# Interface substitutions in a minibinder against a DUF309 protein

The starting design is a 67-residue minibinder that rests its third helix, and the loop leading into it, on a mostly helical face of a DUF309 domain-containing protein from Hyphomicrobiales. All structures here are predictions, and the binding outcomes are calculated from them, not measured.

Target sequence: MAQAACPAGDLPLPAAPYIPGRTARPTSGAFMEIADRAPATTDPDLWRDNEAWLCGFTLYRAGFFWETHEVWEPVWMGTRPNSAERQMMQGLIQLANGCLKLAMHRPKAALRLVREAHQRLGDARSGGADRLMGLDPASAHEAIGAFLATADTWPGRGPDEILLGRPQLEINDNAF

Starting binder sequence: MKVLNFTKEEYEKFVKIFEELAEKYGKKNTPKIIKEFFEYLKKEHGNVELSPNSLMKLNNIQEFIEE

This is the structural model for those sequences.
Amino acid sequence: MAQAACPAGDLPLPAAPYIPGRTARPTSGAFMEIADRAPATTDPDLWRDNEAWLCGFTLYRAGFFWETHEVWEPVWMGTRPNSAERQMMQGLIQLANGCLKLAMHRPKAALRLVREAHQRLGDARSGGADRLMGLDPASAHEAIGAFLATADTWPGRGPDEILLGRPQLEINDNAF
Amino acid sequence: MKVLNFTKEEYEKFVKIFEELAEKYGKKNTPKIIKEFFEYLKKEHGNVELSPNSLMKLNNIQEFIEE
């Protein structure tokens, strides 16, 4: 039984990412258990202990975008309404969904979702905090904007090539 | 400004109603109905908040119609 905290590096990934219409929908997996046990309240000060939050970065980096949405949904639900964290979580989930649509060969849908992600990270950034749950919102906002700026090229490129250029999302673990 | 938080059950019923409208009235008409309902909610309540799952379901309906 897998008990590893992400990004501690011990998440047992599914054999393949779920890409609707292209791969099989998962019926089980460690990410589902992590989502099911996510805290009902997302305490922004305890982000280092939130498995669902940390595992979402591992899943996103590995190209498991549907699964990223699954673990981050309860994190979003637990944030305070009208908070910078709430805006950030919606934006990050929509980024993952945009990447999923690219993997599905749906660049128009991807564009809409990445635009929404960019707007939401902009809203989160406008709150002025340097860090939101270990993420730099200004950095994330700018990285999503740079990705969005390549959208003209998406219909003529393979999704793997586009997705290699997706925003890198860094979480800072230096709170001493 | 006021953030409205519908229950998960209410959101799921809302999304299900729009899926049923698409089935009954056709995919061409459903995006206009969804857009006008959304604009109505924003006008009457200010900010309208939907869960990411609910937003994805609505975006899937809109994507299908844009094809």
């Amino acid at each position: 039984m897998a008990q590893a905290a992400c990004p501690a590096g011990d998440l047992p990934l599914p054999a393949a990412p779920y890409i609707p219409g292209r791969t099989a929908r998962p019926t089980s997996g460690a990410f589902m258990e992590i989502a099911d046990r996510a805290p009902a309240t997302t305490d922004p000060d305890l982000w280092r202990d939130n498995e669902a939050w940390l595992c979402g970065f591992t899943l996103y980096r590995a190209g498991f975008f549907w699964e990223t949405h699954e673990v981050w949904e309860p994190v979003w639900m637990g944030t305070r309404p009208n908070s910078a964290e709430r805006q950030m979580m919606q934006g990050l989930i929509q980024l993952a969904n945009g990447c999923l649509k690219l993997a599905m060969h749906r660049p128009k849908a991807a564009l809409r979702l990445v635009r929404e992600a960019h707007q939401r990270l902009g809203d989160a950034r406008s709150g002025g905090a340097d860090r939101l749950m270990g993420l730099d919102p200004a950095s994330a906002h700018e990285a999503i904007g740079a990705f969005l700026a390549t959208a003209d090229t998406w219909p003529g490129r393979g999704p793997d090539e586009i997705l290699l250029g997706r925003p890198q999302l860094e979480i800072n673990d230096n709170a001493f | 400004m006021k953030v409205l938080n519908f229950t998960k059950e209410e959101y799921e019923k809302f999304v299900k109603i729009f899926e049923e409208l698409a089935e009954k009235y056709g995919k061409k008409n459903t995006p206009k109905i969804i857009k006008e309902f959304f604009e109505y909610l924003k006008k009457e309540h200010g900010n309208v908040e939907l869960s990411p799952n609910s937003l994805m379901k609505l975006n899937n309906i809109q994507e299908f119609i844009e094809e």

At one end of the interface, binder E49, S51 and P52 gather around target W76, while binder N53 meets target E73. In the middle, binder M56 lies against target N97, K101 and L113, and binder N60 hydrogen-bonds to K101. At the far end, binder E63, E66 and E67 form salt bridges with a basic patch made of target K101, R106 and R112.

Each step is built on and compared with the reference, the best design up to that point.

## 1. L50W and P52R

Predicted affinity decreases sharply with L50W and P52R together. In the reference, the backbone of binder L50 hydrogen-bonds to target Q90, and P52, early in helix 3, nestles among target E73, W76, Q90 and I93. The variant cannot be placed reliably. Arginine may be too large for the proline's site, but its effect cannot be separated from the tryptophan's.

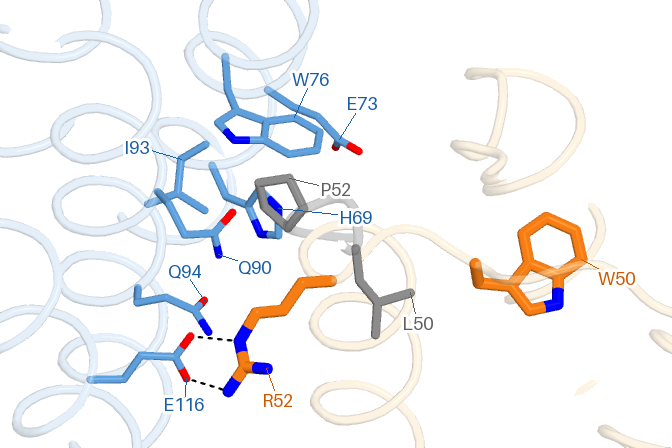
L50W and P52R near target H69, E73, W76, Q90, I93, Q94 and E116, with old side chains gray, new ones orange and target residues blue. These views use one predicted model apiece and draw its polar contacts as dashes; the text follows the consensus of the predictions, so the two can differ.

## 2. L50I

L50I is predicted to be tolerated, and the reference stays. The isoleucine only grazes target W76, and this loop position loses its backbone hydrogen bond to target Q90. Binder P52 and N59 also lose contact with target Q90 and L113, respectively, so these interactions appear dispensable.

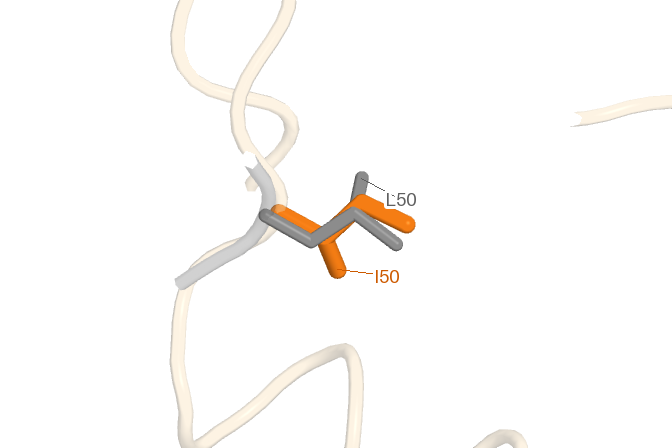
L50I, with no target residue near enough to be drawn.

## 3. E49I

With E49I, predicted affinity is essentially unchanged, and the substitution is not kept. Isoleucine preserves the binder loop's contact with target W76 but gives up the salt bridge to target R86. Binder L50 and P52 also disengage from target Q90. The charge pair seems to add little, or nonpolar contact may compensate for it.

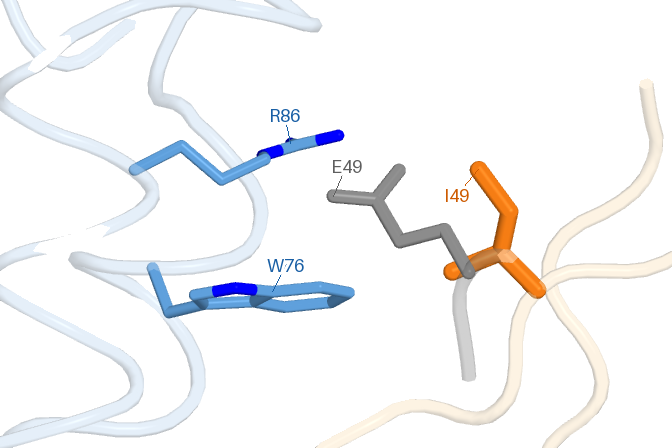
E49I beside target W76 and R86.

## 4. P52I and Q62R

The combination of P52I and Q62R is strongly disfavored by the calculation. No dependable binding arrangement emerges. Isoleucine removes the compact ring seated beside target W76 and I93, while arginine puts a positive charge where binder Q62 touches target R112. Either a poorer fit or charge repulsion could be responsible.

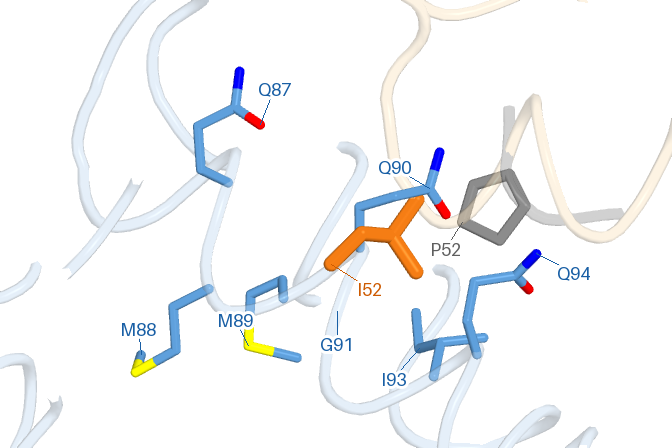
P52I, with the variant overlaid on the earlier design's pose, near target Q87, M88, M89, Q90, G91, I93 and Q94.

## 5. E63F

E63F is computed to be highly unfavorable. Binder E63 reaches from helix 3 to form salt bridges with target K101 and R106, and with phenylalanine there the binder's position becomes uncertain. An aromatic ring offers surface for packing but no negative charge, which suggests that charge pairing matters at this site.

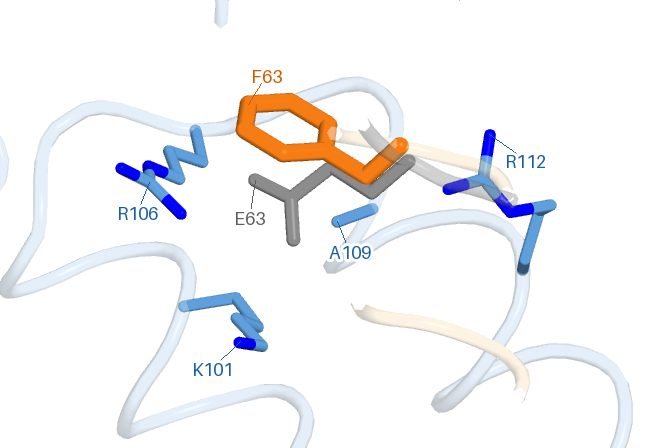
E63F among target K101, R106, A109 and R112.

## 6. L50R and E67Q

Together, L50R and E67Q are predicted to be very damaging. The reference has a backbone hydrogen bond from binder L50 to target Q90 and a salt bridge from the binder's terminal E67 to target R106, whereas the variant yields no trustworthy complex. Both changes make the binder more positive, which may suit this arginine-bearing surface poorly, but neither is tested alone.

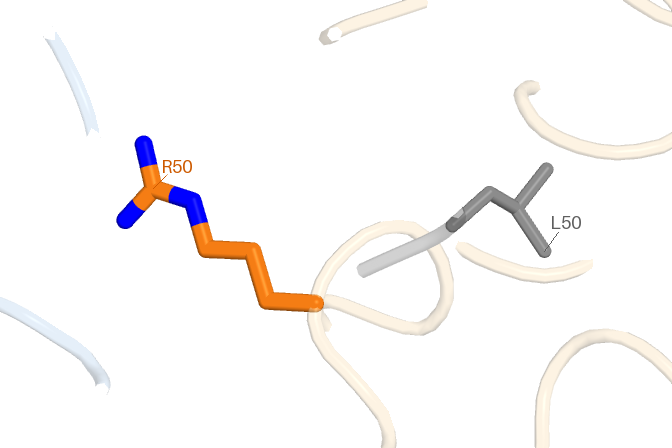
L50R, with the variant overlaid on the earlier design's pose and no target residue within drawing distance.

## 7. Q62Y

The calculation is indifferent to Q62Y, so the reference remains the starting design. Tyrosine leans on target R112 from helix 3 much as glutamine does. There appears to be room for a ring here, but it finds no new partner.

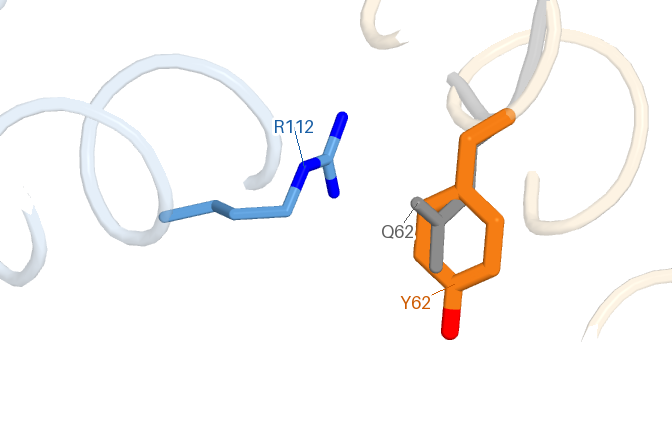
Q62Y next to target R112.

## 8. Q62I

Predicted affinity increases with Q62I, and this variant becomes the reference. Glutamine rests against target R112, while isoleucine only brushes it. The contacts do not explain the gain, though they suggest that close packing between this position and the arginine is unnecessary.

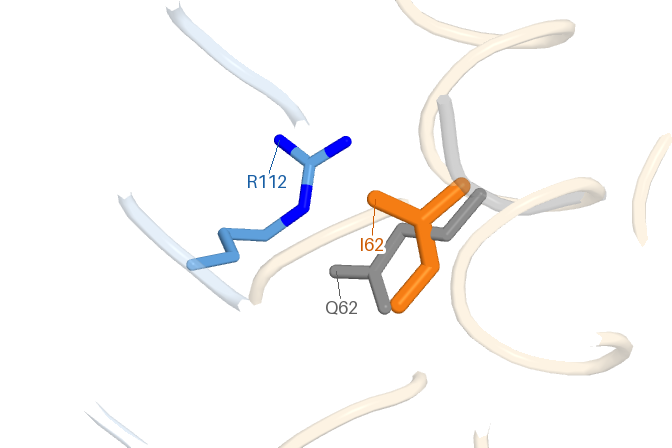
Q62I next to target R112.

## 9. L55N

L55N is computed to be roughly neutral and is not carried forward. In the current reference, binder L55 on helix 3 lies against target Q94 and E116. Asparagine trades that packing for a hydrogen bond to E116, apparently an even exchange on this polar part of the target.

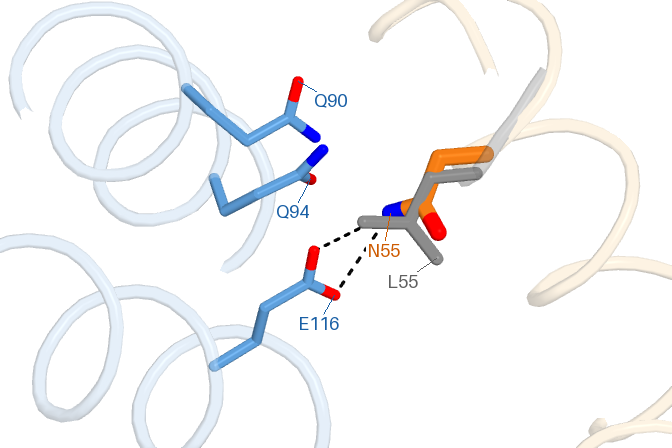
L55N with target Q90, Q94 and E116.

## 10. E63K

With E63K, predicted affinity decreases steeply. The reference glutamate pairs with target K101 and R106 and also touches target A109, but the lysine variant has no well-defined placement. As with phenylalanine, the negative charge is gone, and lysine probably adds repulsion from the basic patch.

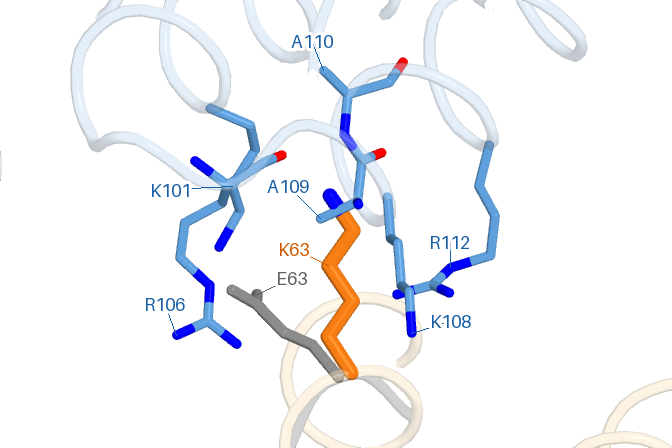
E63K, with the variant overlaid on the earlier design's pose, near target K101, R106, K108, A109, A110 and R112.

## 11. L55F

L55F is predicted to be tolerated, without displacing the reference. Phenylalanine keeps the leucine's contacts with target Q94 and E116 and extends to target L113, to no evident benefit. Since leucine, asparagine and phenylalanine fare alike, binder position 55 seems permissive in both size and polarity.

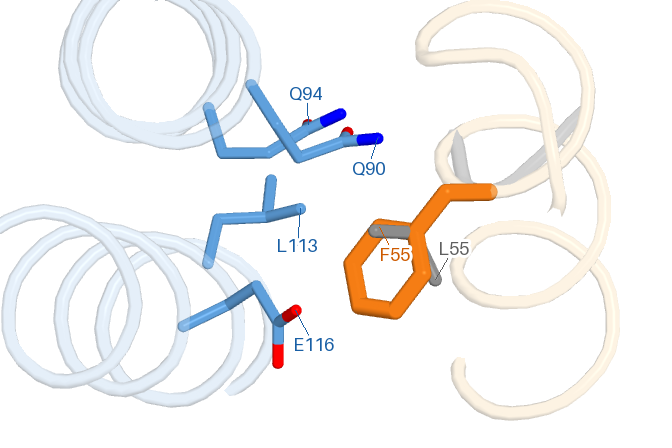
L55F with target Q90, Q94, L113 and E116.

## 12. E63N

The calculation heavily disfavors E63N. Asparagine is polar, but it is shorter than glutamate and cannot form the salt bridges to target K101 and R106, and the modelled complex is again unreliable. Aromatic, basic and neutral polar replacements all fare badly, which points to loss of the carboxylate as the common cause.

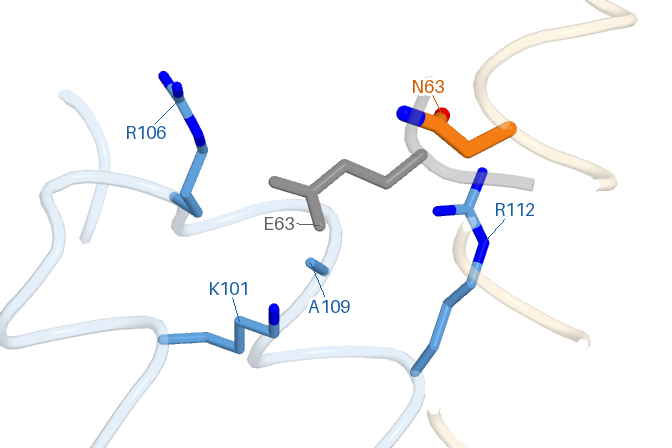
E63N among target K101, R106, A109 and R112.

## 13. N53H

N53H is predicted to be advantageous, and it joins Q62I in the reference. Near the start of helix 3, histidine makes the same backbone hydrogen bond to target E73 as asparagine, while binder M1 loses a contact with target P81. An imidazole ring could suit the acidic surroundings, but these contact changes offer no clear reason for the improvement.

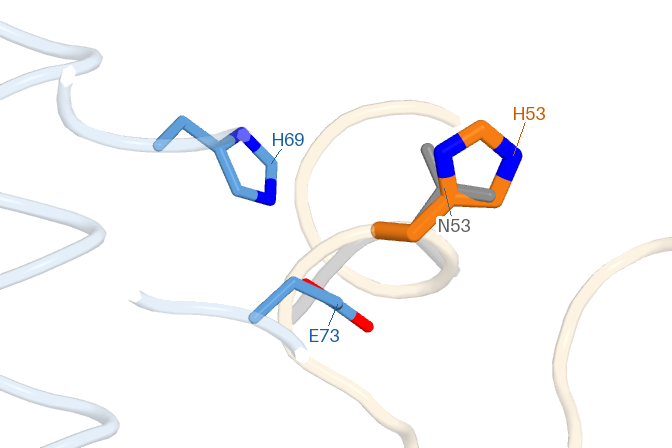
N53H beside target H69 and E73.

## 14. M56E

M56E is computed to be strongly unfavorable. Methionine, in the middle of the interface, lies across target N97, K101 and L113, whereas glutamate meets target H69 instead. Binder P52 and H53 also gain contact with H69, and H53 hydrogen-bonds to target E70. Meanwhile, binder L50 and P52 release target Q90, and P52 loses a backbone hydrogen bond to target Q94. The new interactions apparently cannot make up for replacing a nonpolar side chain with a charge that is costly to bury.

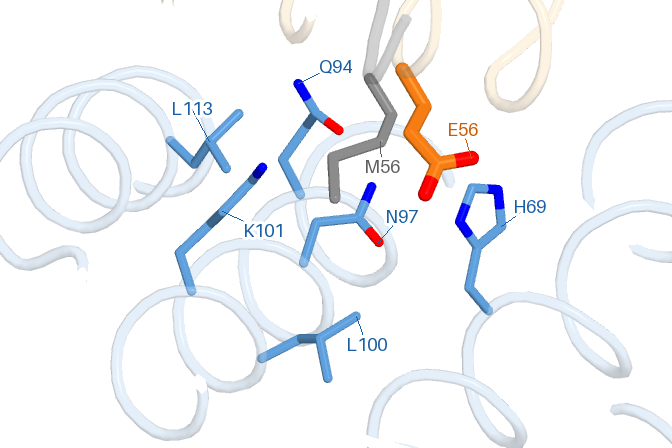
M56E with target H69, Q94, N97, L100, K101 and L113.

## 15. N59R

N59R brings a large decrease in predicted affinity. Binder N59 on helix 3 touches target L113, but arginine finds no lasting partner and the binder shifts on the target. The backbone hydrogen bonds to target Q90 and Q94 disappear, as does the contact between binder L55 and target E116. A long, positive side chain is plausibly a poor match so close to target R112.

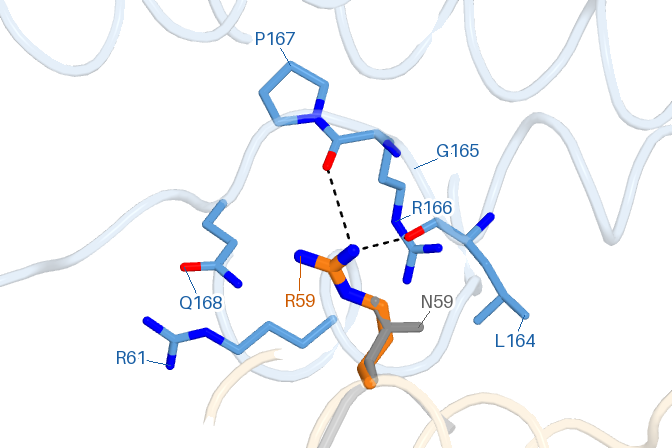
N59R, with the old binder overlaid on the new pose, near target R61, L164, G165, R166, P167 and Q168.

## 16. F38D and N59D

The pair F38D and N59D is favored by the calculation, and both enter the reference. Binder position 59 exchanges its contact with target L113 for a salt bridge to target R112. Position 38, on binder helix 2, has no consistent target contact before or after. Elsewhere, binder V3 gains contact with target M77, and binder P52 and H53 with target H69, while the links from binder L50 and P52 to the target's Q90 and Q94 region are lost. The salt bridge is an attractive explanation, consistent with the result for N59R, but a contribution from F38D cannot be excluded.

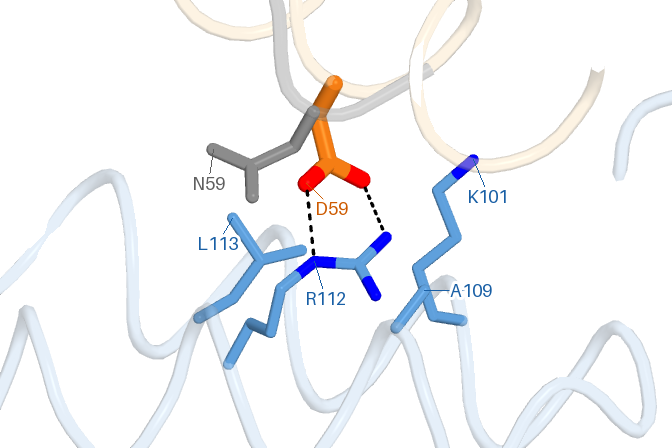
N59D with target K101, A109, R112 and L113.

## 17. S51L

S51L is predicted to be severely damaging, and the reference keeps its serine. Binder S51 sits against target W76 just before helix 3, whereas leucine contacts target M77 instead. Binder H53 loses both its contact with target H69 and a hydrogen bond to target E70, and binder M56 parts from target L113. The bulkier side chain may keep the helix from seating closely.

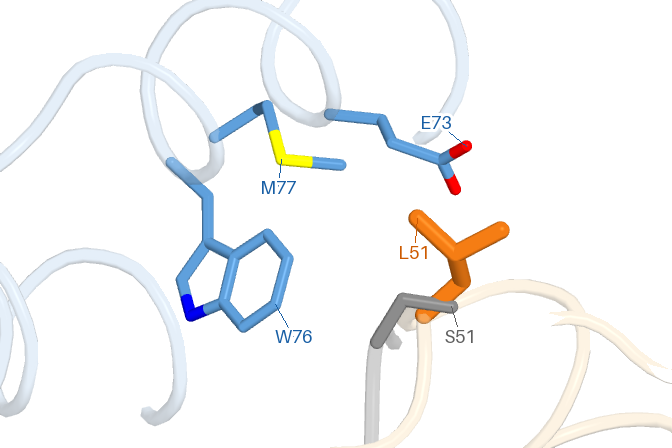
S51L beside target E73, W76 and M77.

## The resulting design

The best design is the reference from step 16, which carries F38D, N53H, N59D and Q62I. Its predicted affinity is far higher than that of the starting design, and its interface is modelled with confidence.

Final binder sequence: MKVLNFTKEEYEKFVKIFEELAEKYGKKNTPKIIKEFDEYLKKEHGNVELSPHSLMKLDNIIEFIEE

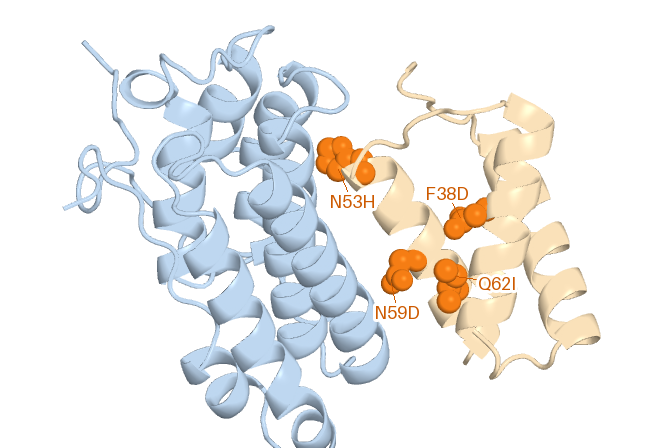
The whole final complex, with the target pale blue, the binder pale orange and side chains that differ from the start as orange spheres.

## What the predictions favor against this target

The predictions favor acidic side chains facing the target's basic patch. The strongest evidence is for binder E63, which bridges target K101 and R106 and tolerates none of the replacements tried. Binder D59 and E66 pair with target R112, and binder N60 hydrogen-bonds to target K101, although D59 is tested only alongside F38D and the other two are never varied.

In the middle, the calculation prefers nonpolar methionine to glutamate at binder position 56, against target N97 and L113. Around target W76, it favors compact residues: serine at binder position 51 and probably proline at 52, which is replaced only in paired substitutions. Histidine is preferred to asparagine at binder position 53, and in the final model it touches target H69 and hydrogen-bonds to target E70 and E73. Binder V3 adds nonpolar contact with target W76 and M77.

There is more freedom at binder positions 49 and 50, which each accept isoleucine, and at 55, which accepts asparagine or phenylalanine. At binder position 62, isoleucine is favored despite making little contact.

The predictions argue against removing the charge at binder position 63, introducing an acid at 56, adding bulk at 51, or placing positive side chains at 59 or 63, where they face the target's own lysine and arginines.